# Reshaping a minibinder for a Burkholderiales response regulator domain

The target is a response regulatory domain-containing protein from Burkholderiales, possibly just one domain of it.

Target sequence: MSNDSTPVTPAPLKVYLVEDSTVIRDNLIEALHETLPLELVGVASNEDALRAWLRAGNTACDLVIVDIFLDGGSGLGVLAARSEFNAPGRWVVLSNHATPEMRRKCAELGADAVFDKSNEIEALMLYCKRLAGIDAIGDARNSLEAAL

The starting design is a minibinder of 76 residues: MHRKPRLSKKTRRRFPNLLNKFFEVRRRFAYLAAGSDGLSPEERFRRRRRLYEYREAFQFAFKIFLFLRRRAARRR

Predicted complex (target, then binder):
């Protein structure tokens, strides 16, 4: 096989998800899979599990998505782990109440972006596509698959 | 007003699964909402919190479904 160049295929976006609701988790993962090439590198239901994953030296992660409504703990405390471990990648927050004050608080704690679960799902997906190096037009393959 | 004639094969498969999850969440909601007799204030608070969590999860799943429907419609 002789090919002067390899066809450009977007590398999967490596995502870690902090979310304790299986319903929210499964639906978010499904939407991401329909929108872009995805590799789920881990899931945590609480802050301790994320910290253990970081403590194990894991660095192959492009994006951490944090739901701040975590059972048994504050998702805001999860954001502190980014600075503490000098963790790579982008860290974004999902919130049911992404008020200006909540956005400021998340930014102060090191979040790269905040998305409202009710109103900003499309913005979240666009953010993820841009992070994966995919523009909206260049995502025709995923568009055909998502058309179901 | 015109409706899309039929959902794609993949959309039809996903839609029944989402609908089943919706009704399952509503059933759990109703079960947890029933029978508050004899609960301590702490137990009622935990039950109310779980009901809120189920409601938020259901609303999110519905928003995701709408997102996928809009995405499919834009691509014909």
């Amino acid at each position: 096989m002789s090919n002067d160049s390899t066809p450009v295929t977007p590398a999967p976006l490596k995502v870690y998800l902090v979310e304790d609701s299986t319903v929210i988790r499964d639906n978010l993962i499904e939407a991401l899979h329909e929108t872009l090439p995805l590799e789920l590198v881990g899931v945590a239901s609480n802050e301790d599990a994320l910290r253990a994953w970081l403590r194990a030296g894991n660095t192959a992660c492009d994006l951490v998505i944090v739901d701040i409504f975590l059972d048994g703990g504050s998702g805001l405390g999860v954001l502190a782990a980014r600075s503490e471990f000098n963790a790579p990648g982008r860290w974004v927050v999902l919130s049911n109440h992404a008020t200006p004050e909540m956005r400021r608080k998340c930014a102060e704690l090191g979040a790269d972006a905040v998305f409202d679960k009710s109103n900003e799902i499309e913005a979240l997906m666009l953010y993820c596509k841009r992070l994966a190096g995919i523009d909206a037009i260049g995502d025709a393959r995923n568009s055909l698959e998502a058309a179901l | 007003m015109h409706r899309k004639p039929r959902l794609s094969k993949k959309t039809r498969r996903r839609f029944p699964n989402l609908l089943n999850k919706f009704f399952e969440v509503r059933r759990r909601f109703a079960y947890l909402a029933a029978g508050s007799d004899g609960l301590s204030p702490e137990e009622r608070f935990r039950r109310r919190r779980r009901l809120y969590e189920y409601r938020e999860a259901f609303q999110f799943a519905f928003k995701i479904f709408l997102f996928l429907r809009r995405r499919a419609a834009r691509r014909r």

The site spans a helical stretch of the target from Val23 to Glu34, another helical patch at Ile121, Glu122 and Met125, and loops carrying Asn96 and Lys117. The binder meets it mainly with its second helix, laying Ala57, Phe60, Ala61, Ile64, Phe67 and Leu68 against the surface.

Every structure and change in binding here is a computer prediction, not an experimental observation. Each step modifies the parent, the best design so far, and is carried forward only if it ranks better.

## The polar rim

Step 1, Lys21→Arg + Glu53→Arg + Ala57→Asp, ranks about level with the parent. Arg53 forms salt bridges with the target's Asp20 and Asp71, where the glutamate had no steady partner. Asp57 keeps alanine's packing on target Val23 and Ile24 and adds a hydrogen bond to target Ser21. Binder position 21 stays unengaged, and Glu56 stops packing on target Asn96. Exposed polar groups are already well served by water, which may be why the new bonds bring no net gain.

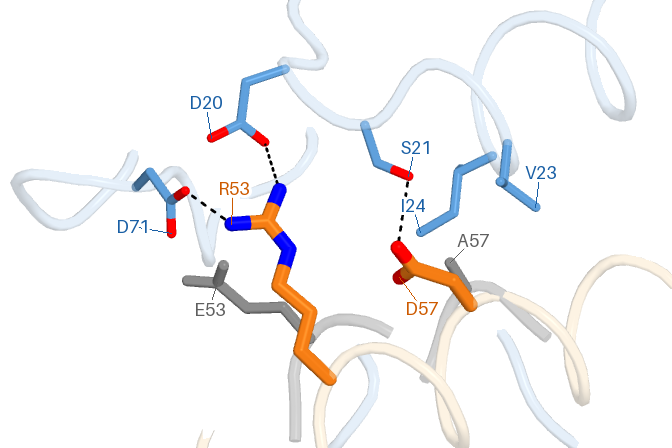
Ala57→Asp and Glu53→Arg near target Asp20, Ser21, Val23, Ile24 and Asp71, with old side chains gray, new ones orange and target residues blue. Throughout, dashed lines are the polar contacts of just the one model drawn; the text counts only contacts that most of the models share.

Step 2 tries Thr11→Ser + Lys21→Arg, and predicted binding is essentially unchanged. Neither original residue has a steady contact. The smaller serine, in a binder loop, only grazes target Glu30, and Arg21 again finds no partner.

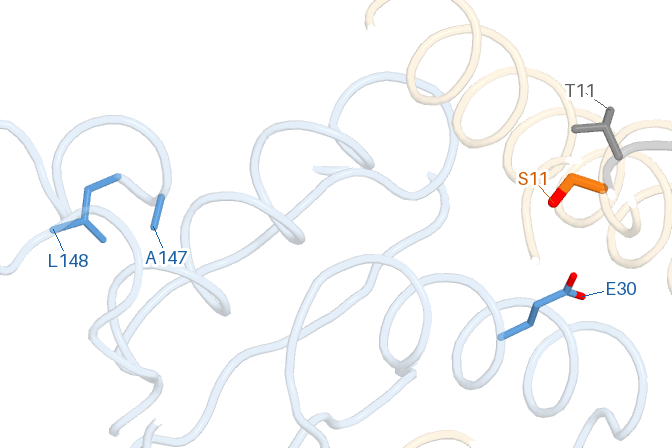
Thr11→Ser, shown with target Glu30, Ala147 and Leu148.

In step 3, Lys21→Arg + Glu56→Asp leaves the ranking much as it was. Aspartate, one carbon shorter, keeps the hydrogen bond to target Asn96 but loses the packing against it. That packing seems to matter little in this parent. Arg21 remains idle.

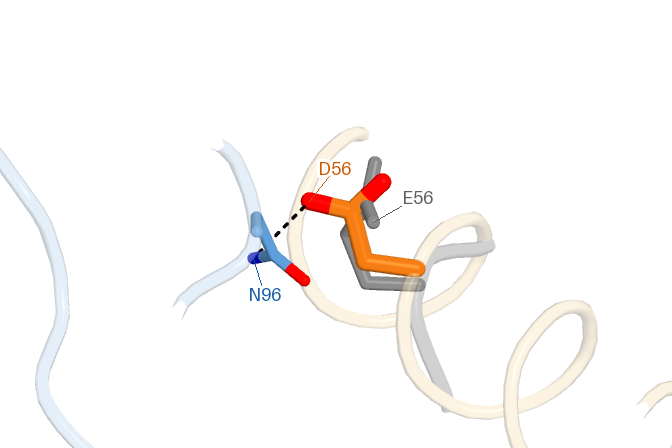
Glu56→Asp beside target Asn96.

Step 4, Glu56→Asp + Arg71→Tyr, also makes no appreciable difference. This time Asp56 scarcely reaches target Asn96. Binder position 71 trades a hydrogen bond to the backbone of target Glu34 for ring packing on target Thr35, while binder Ser8 picks up a hydrogen bond to Glu34. The gains and losses may simply cancel.

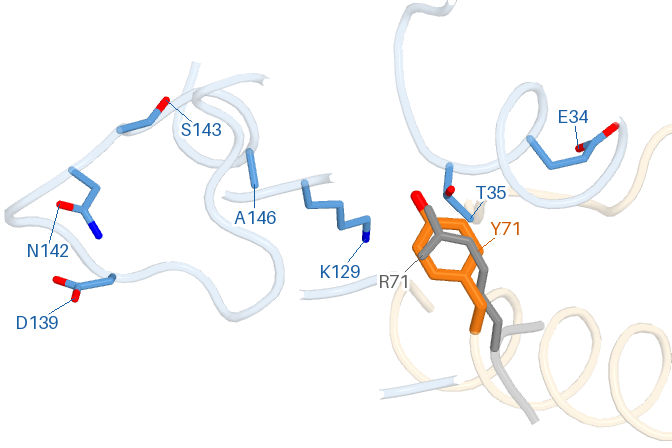
Arg71→Tyr with target residues including Glu34, Thr35 and Lys129.

## Along the target's Val23 to Glu30 stretch

With Phe58→Tyr + Phe65→Tyr in step 5, predicted binding is stronger, and this design becomes the parent. Neither phenylalanine had a steady target contact. Tyr58 now packs on target Val23, while Tyr65 stays off the interface. The added hydroxyls may suit partly exposed positions, but the two substitutions' contributions cannot be separated.

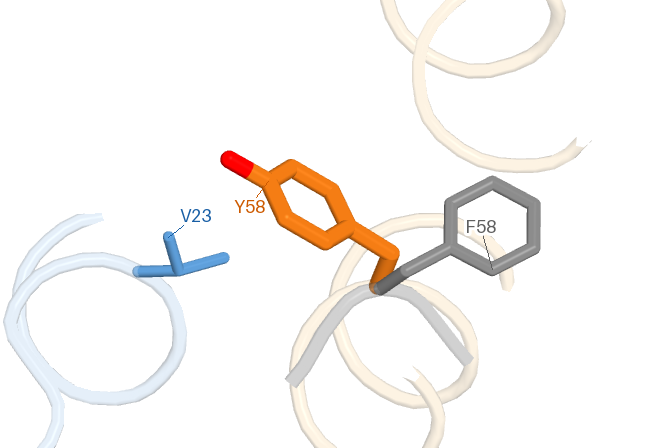
Phe58→Tyr next to target Val23.

Step 6, Leu18→Val + Asn20→Arg + Lys21→Arg, ranks better and is carried forward. All three sit in the binder's first helix and previously lacked steady contacts. Val18 now packs on target Asn27 and Glu30. Arg21 packs on target Asp26, hydrogen-bonds to Asn27 and forms a salt bridge with Glu30, while Arg20 remains unengaged.

Nearby, binder Val25 settles on target Val23 as Tyr58 leaves it. Binder Arg14 loses its bridge to Glu30, and Ala57 its packing on target Ile24. Arginine suits this acidic stretch, but it made no steady contact in steps 1 to 3, so its role probably depends on the other substitutions now present.

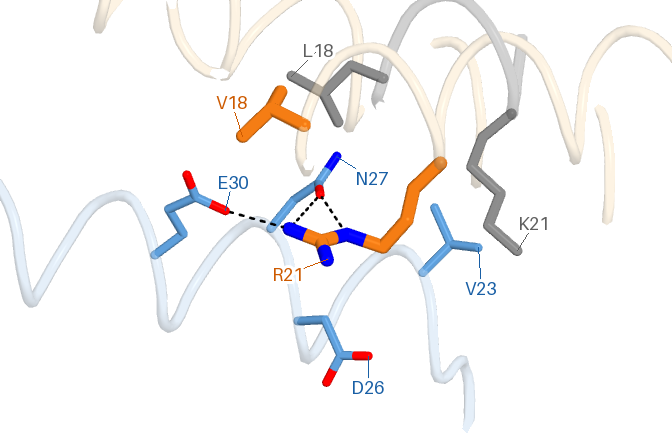
Lys21→Arg and Leu18→Val with target Val23, Asp26, Asn27 and Glu30, the old binder laid onto the new pose.

## The middle of the second helix

Step 7 combines Val18→Pro + Phe60→Leu + Ile64→Met and ranks far worse. The model cannot place this binder reliably. In the parent, Phe60 packs among target Ile24, Leu28, Lys117 and Ile121, and Ile64 rests on target Asn27, Ala31 and Ile121. Both side chains change shape here, and proline may disrupt the first helix, so any of the three could be responsible.

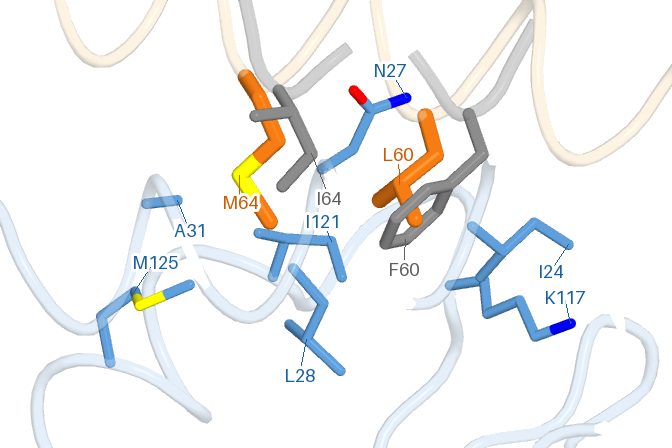
Phe60→Leu and Ile64→Met among target Ile24, Asn27, Leu28, Ala31, Lys117 and Ile121.

Phe60→Lys alone, in step 8, makes predicted binding far weaker. Again no dependable binding arrangement emerges. Lysine replaces a broad ring with a flexible, charged chain, a likely mismatch for a largely nonpolar pocket bordered by the target's own Lys117.

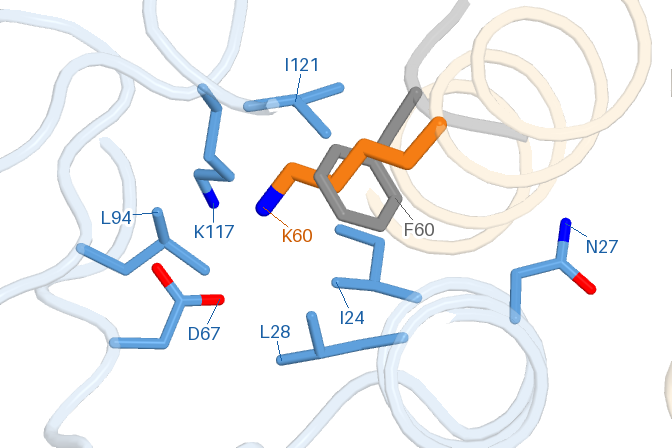
Phe60→Lys laid onto the earlier design's pose, with target Ile24, Leu28, Leu94, Lys117 and Ile121.

Step 9, Glu53→Asp + Ile64→Asn + Arg70→Phe, ranks far below the parent. The binder's position is uncertain, so only the old contacts offer clues. Glu53 merely brushed target Phe69, and Arg70 formed a salt bridge with target Glu122. Phenylalanine cannot make that bridge, and asparagine puts a polar amide where Ile64 met target Ala31 and Ile121. Either could be costly.

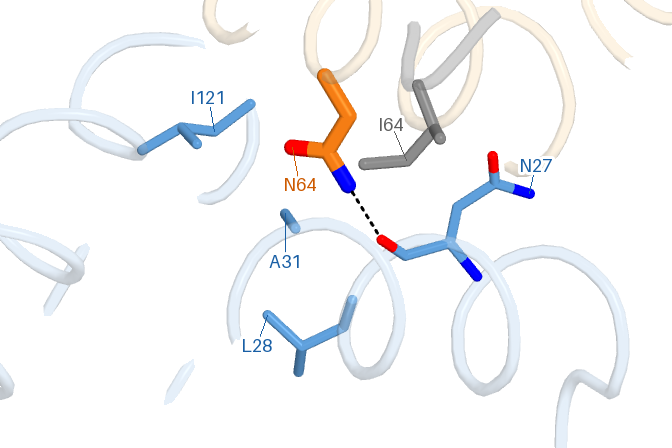
Ile64→Asn near target Asn27, Leu28, Ala31 and Ile121.

## The flanks of the second helix

For step 10, Glu56→Ser, predicted binding is weaker. In this parent, Glu56 packs on target Ile24 and Asn96 and forms a salt bridge with target Lys117. Short, neutral serine retains only a glancing touch on Asn96. Binder Arg21 also loses its bonds to target Asn27 and Glu30, which Arg14 takes up. Since aspartate was tolerated in the starting design, charge may matter more than length here.

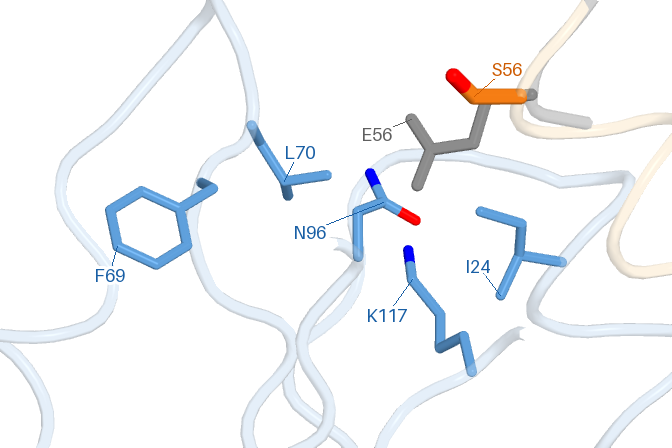
Glu56→Ser with target Ile24, Phe69, Asn96 and Lys117.

Step 11, Arg21→Gln + Ala57→Leu + Arg70→Leu, ranks far worse. Gln21 keeps none of the arginine's contacts with target Asp26, Asn27 and Glu30, and Leu70 loses the bridge to target Glu122. Leu57 reaches target Ile24 as well as Val23, but the binder shifts and its Val25 leaves Val23. The lost charges, leucine's bulk or both may be to blame.

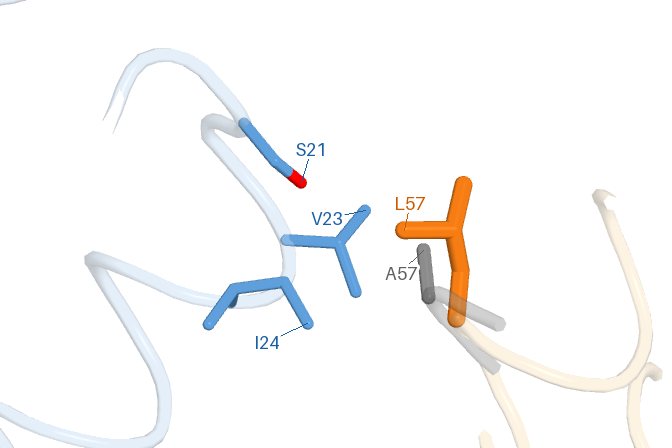
Ala57→Leu beside target Ser21, Val23 and Ile24.

Predicted binding is also much weaker with Lys10→Ser + Phe67→Ile in step 12. Position 10 goes from no steady contact to a faint one with target Glu34. Ile67 packs on the same target residues as the phenylalanine: Ile121, Glu122 and Met125. Binder Arg21 loses its hydrogen bond to target Asn27, and Val18 its packing there. Isoleucine may cover its patch less fully than a ring, but the contacts do not explain so large a drop.

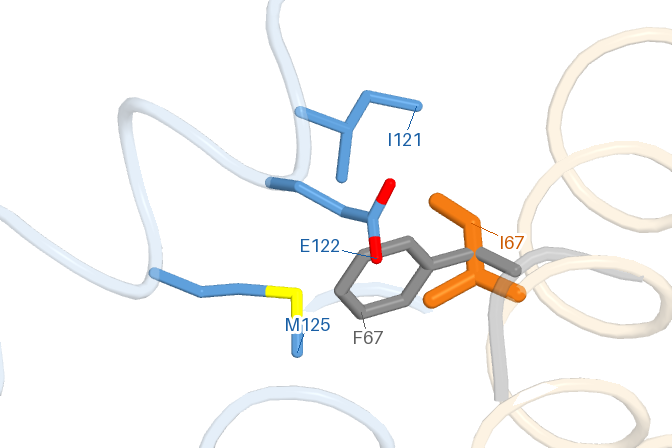
Phe67→Ile with target Ile121, Glu122 and Met125, the old binder laid onto the new pose.

## Around target Asn27 and Ile121

Step 13 makes the single substitution Ala61→Ser, which ranks better and gives the new parent. Alanine only skimmed target Val23 and Asn27, whereas serine hydrogen-bonds to Asn27. Binder Phe60 also gains packing on Asn27 as Val18 loses it, Ala57 returns to target Ile24, and Arg74 bridges to target Glu122. The hydroxyl appears to give Asn27 a polar partner with very little added bulk.

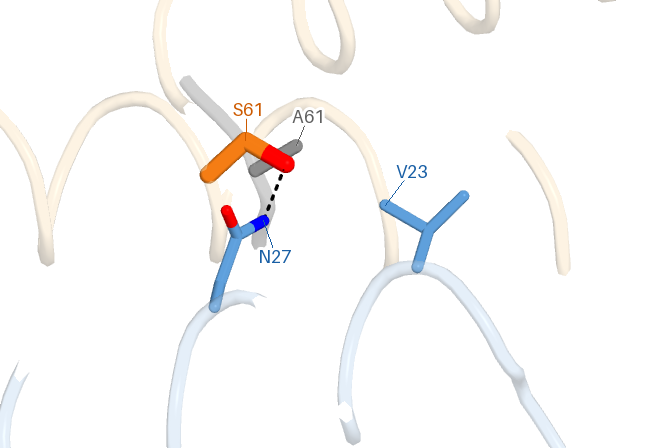
Ala61→Ser next to target Val23 and Asn27.

Glu53→Phe + Ile64→Gln, step 14, ranks far worse. The model finds no convincing placement. The parent's Glu53 packs on target Phe69, and its Ile64 on target Asn27, Ala31 and Ile121. As in step 9, a polar amide at 64 seems ill suited to the nonpolar surface, though the ring at 53 could contribute.

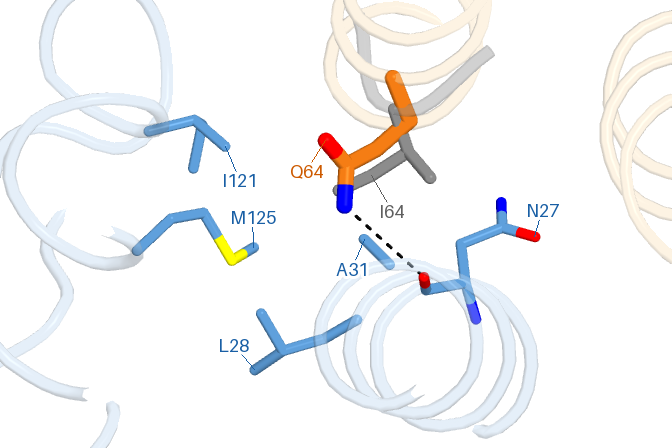
Ile64→Gln among target Asn27, Leu28, Ala31, Ile121 and Met125.

In step 15, Phe23→Ile + Lys63→Thr + Arg71→Leu weakens predicted binding. Binder position 23 has no steady contact before or after. Position 63 moves its packing from target Ser118 to Ile121. Leu71 packs on target Glu34 but cannot make arginine's hydrogen bond to its backbone, which binder Arg75 supplies instead. Removing positive charges near an acidic surface may hurt, though the contacts single out no cause.

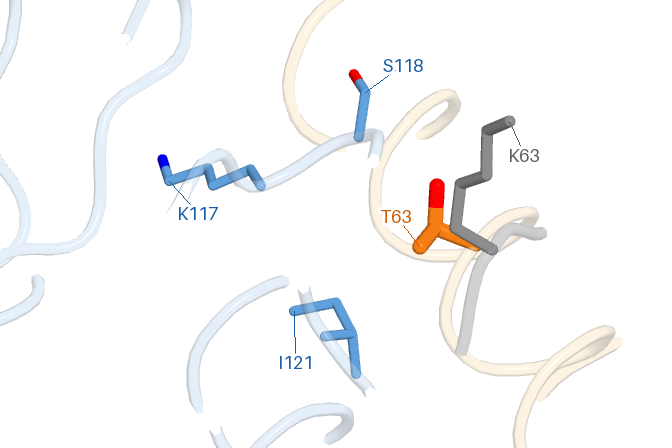
Lys63→Thr with target Lys117, Ser118 and Ile121.

Step 16, Phe60→Leu on its own, ranks far worse. The parent's ring touches target Ile24, Asn27, Leu28, Leu94, Lys117 and Ile121, but with leucine the complex cannot be modelled with confidence. Being nonpolar is apparently not enough, and the pocket seems to need the ring's size and flat shape. This substitution could by itself account for step 7.

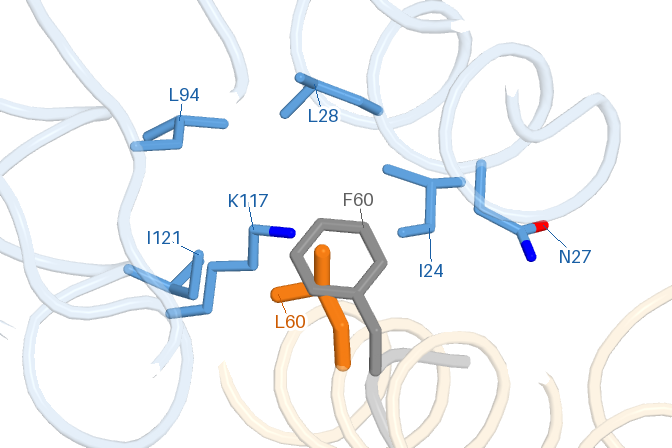
Phe60→Leu surrounded by target Ile24, Asn27, Leu28, Leu94, Lys117 and Ile121.

## Binder position 53 and the edge of the site

Step 17, Glu53→Arg + Ala57→Asp + Ala72→Leu, leaves predicted binding about the same. Arg53 keeps the packing on target Phe69 and adds a salt bridge to target Asp20. Asp57 hydrogen-bonds to target Ser21 but leaves Ile24, and position 72 stays off the interface. Binder Arg70 regains its bridge to target Glu122. Possibly offsetting the gains, Glu56 loses its bridge to target Lys117, and Arg71 comes close to the like-charged target Lys129.

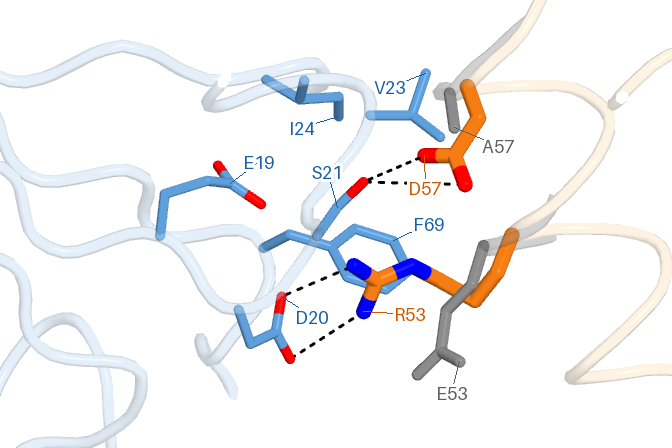
Ala57→Asp and Glu53→Arg near target Asp20, Ser21, Val23, Ile24 and Phe69.

With Glu53→Gln in step 18, the ranking hardly moves. Glutamine drops both the negative charge and the packing on target Phe69, suggesting that neither contributes much.

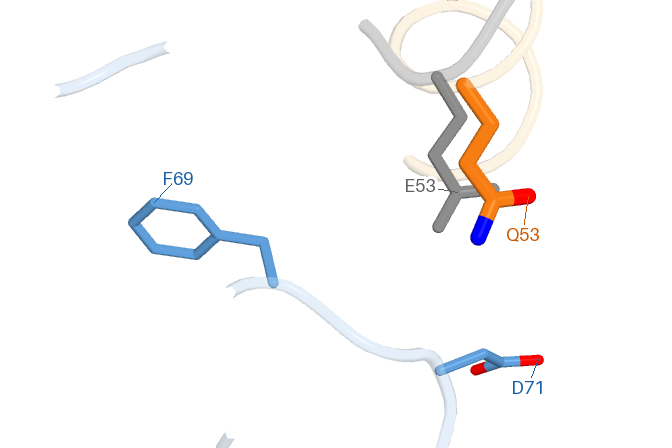
Glu53→Gln with target Phe69 and Asp71.

Step 19, Arg21→Glu + Glu53→Pro + Ser61→Thr, gives far weaker predicted binding. Glu21 loses the arginine's contacts with target Val23, Asp26, Asn27 and Glu30, plausibly through repulsion from the acidic residues. Pro53 leaves target Phe69 and may distort the second helix. Thr61 keeps the hydrogen bond to Asn27 and adds packing, making it the least obvious suspect.

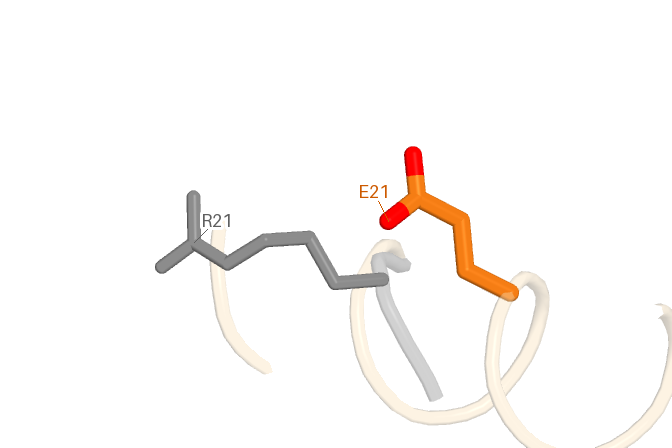
Arg21→Glu, with the old binder laid onto the new pose and no target residue close enough to be drawn.

## What this target wants

The best design comes from step 13 and carries Leu18→Val + Asn20→Arg + Lys21→Arg + Phe58→Tyr + Ala61→Ser + Phe65→Tyr. It ranks far better than the start, and its interface is predicted with confidence.

Final sequence: MHRKPRLSKKTRRRFPNVLRRFFEVRRRFAYLAAGSDGLSPEERFRRRRRLYEYREAYQFSFKIYLFLRRRAARRR

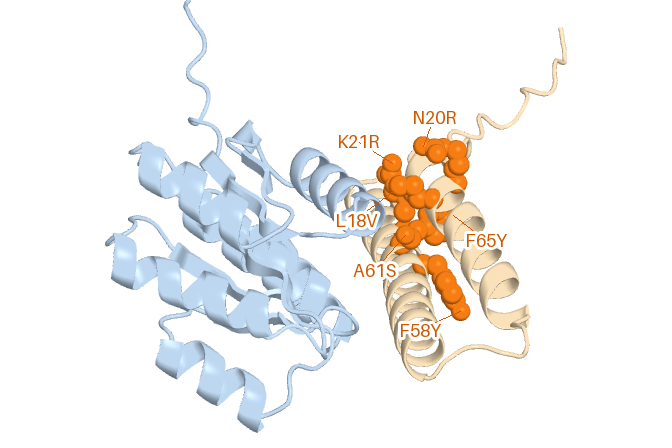
The whole final complex, with the target pale blue, the binder pale orange and the side chains that differ from the start as orange spheres.

The predictions favor a nonpolar ridge on the binder's second helix. The clearest requirement is Phe60 in the pocket around target Ile24, Leu28 and Ile121, where both leucine and lysine fare badly. Ile64 and Phe67 extend the ridge over target Ala31, Ile121 and Met125. They also look worth keeping, although each was replaced only alongside other substitutions.

Around the ridge, the predictions favor well-placed polar partners: a small hydroxyl at binder position 61 for target Asn27, an acid at 56 near target Asn96 and Lys117, and arginine at 21 for target Asn27 and Glu30, given a first helix that brings it within reach. Binder position 53 is more forgiving, accepting glutamine or, together with Asp57, arginine, but extra bonds at that edge bring no predicted gain.

The changes to avoid are removing the ring at 60 and cutting Glu56 back to serine. On less direct evidence, the predictions also disfavor polar amides at 64, proline within the helices, and stripping away the arginines that face the target's acidic rim.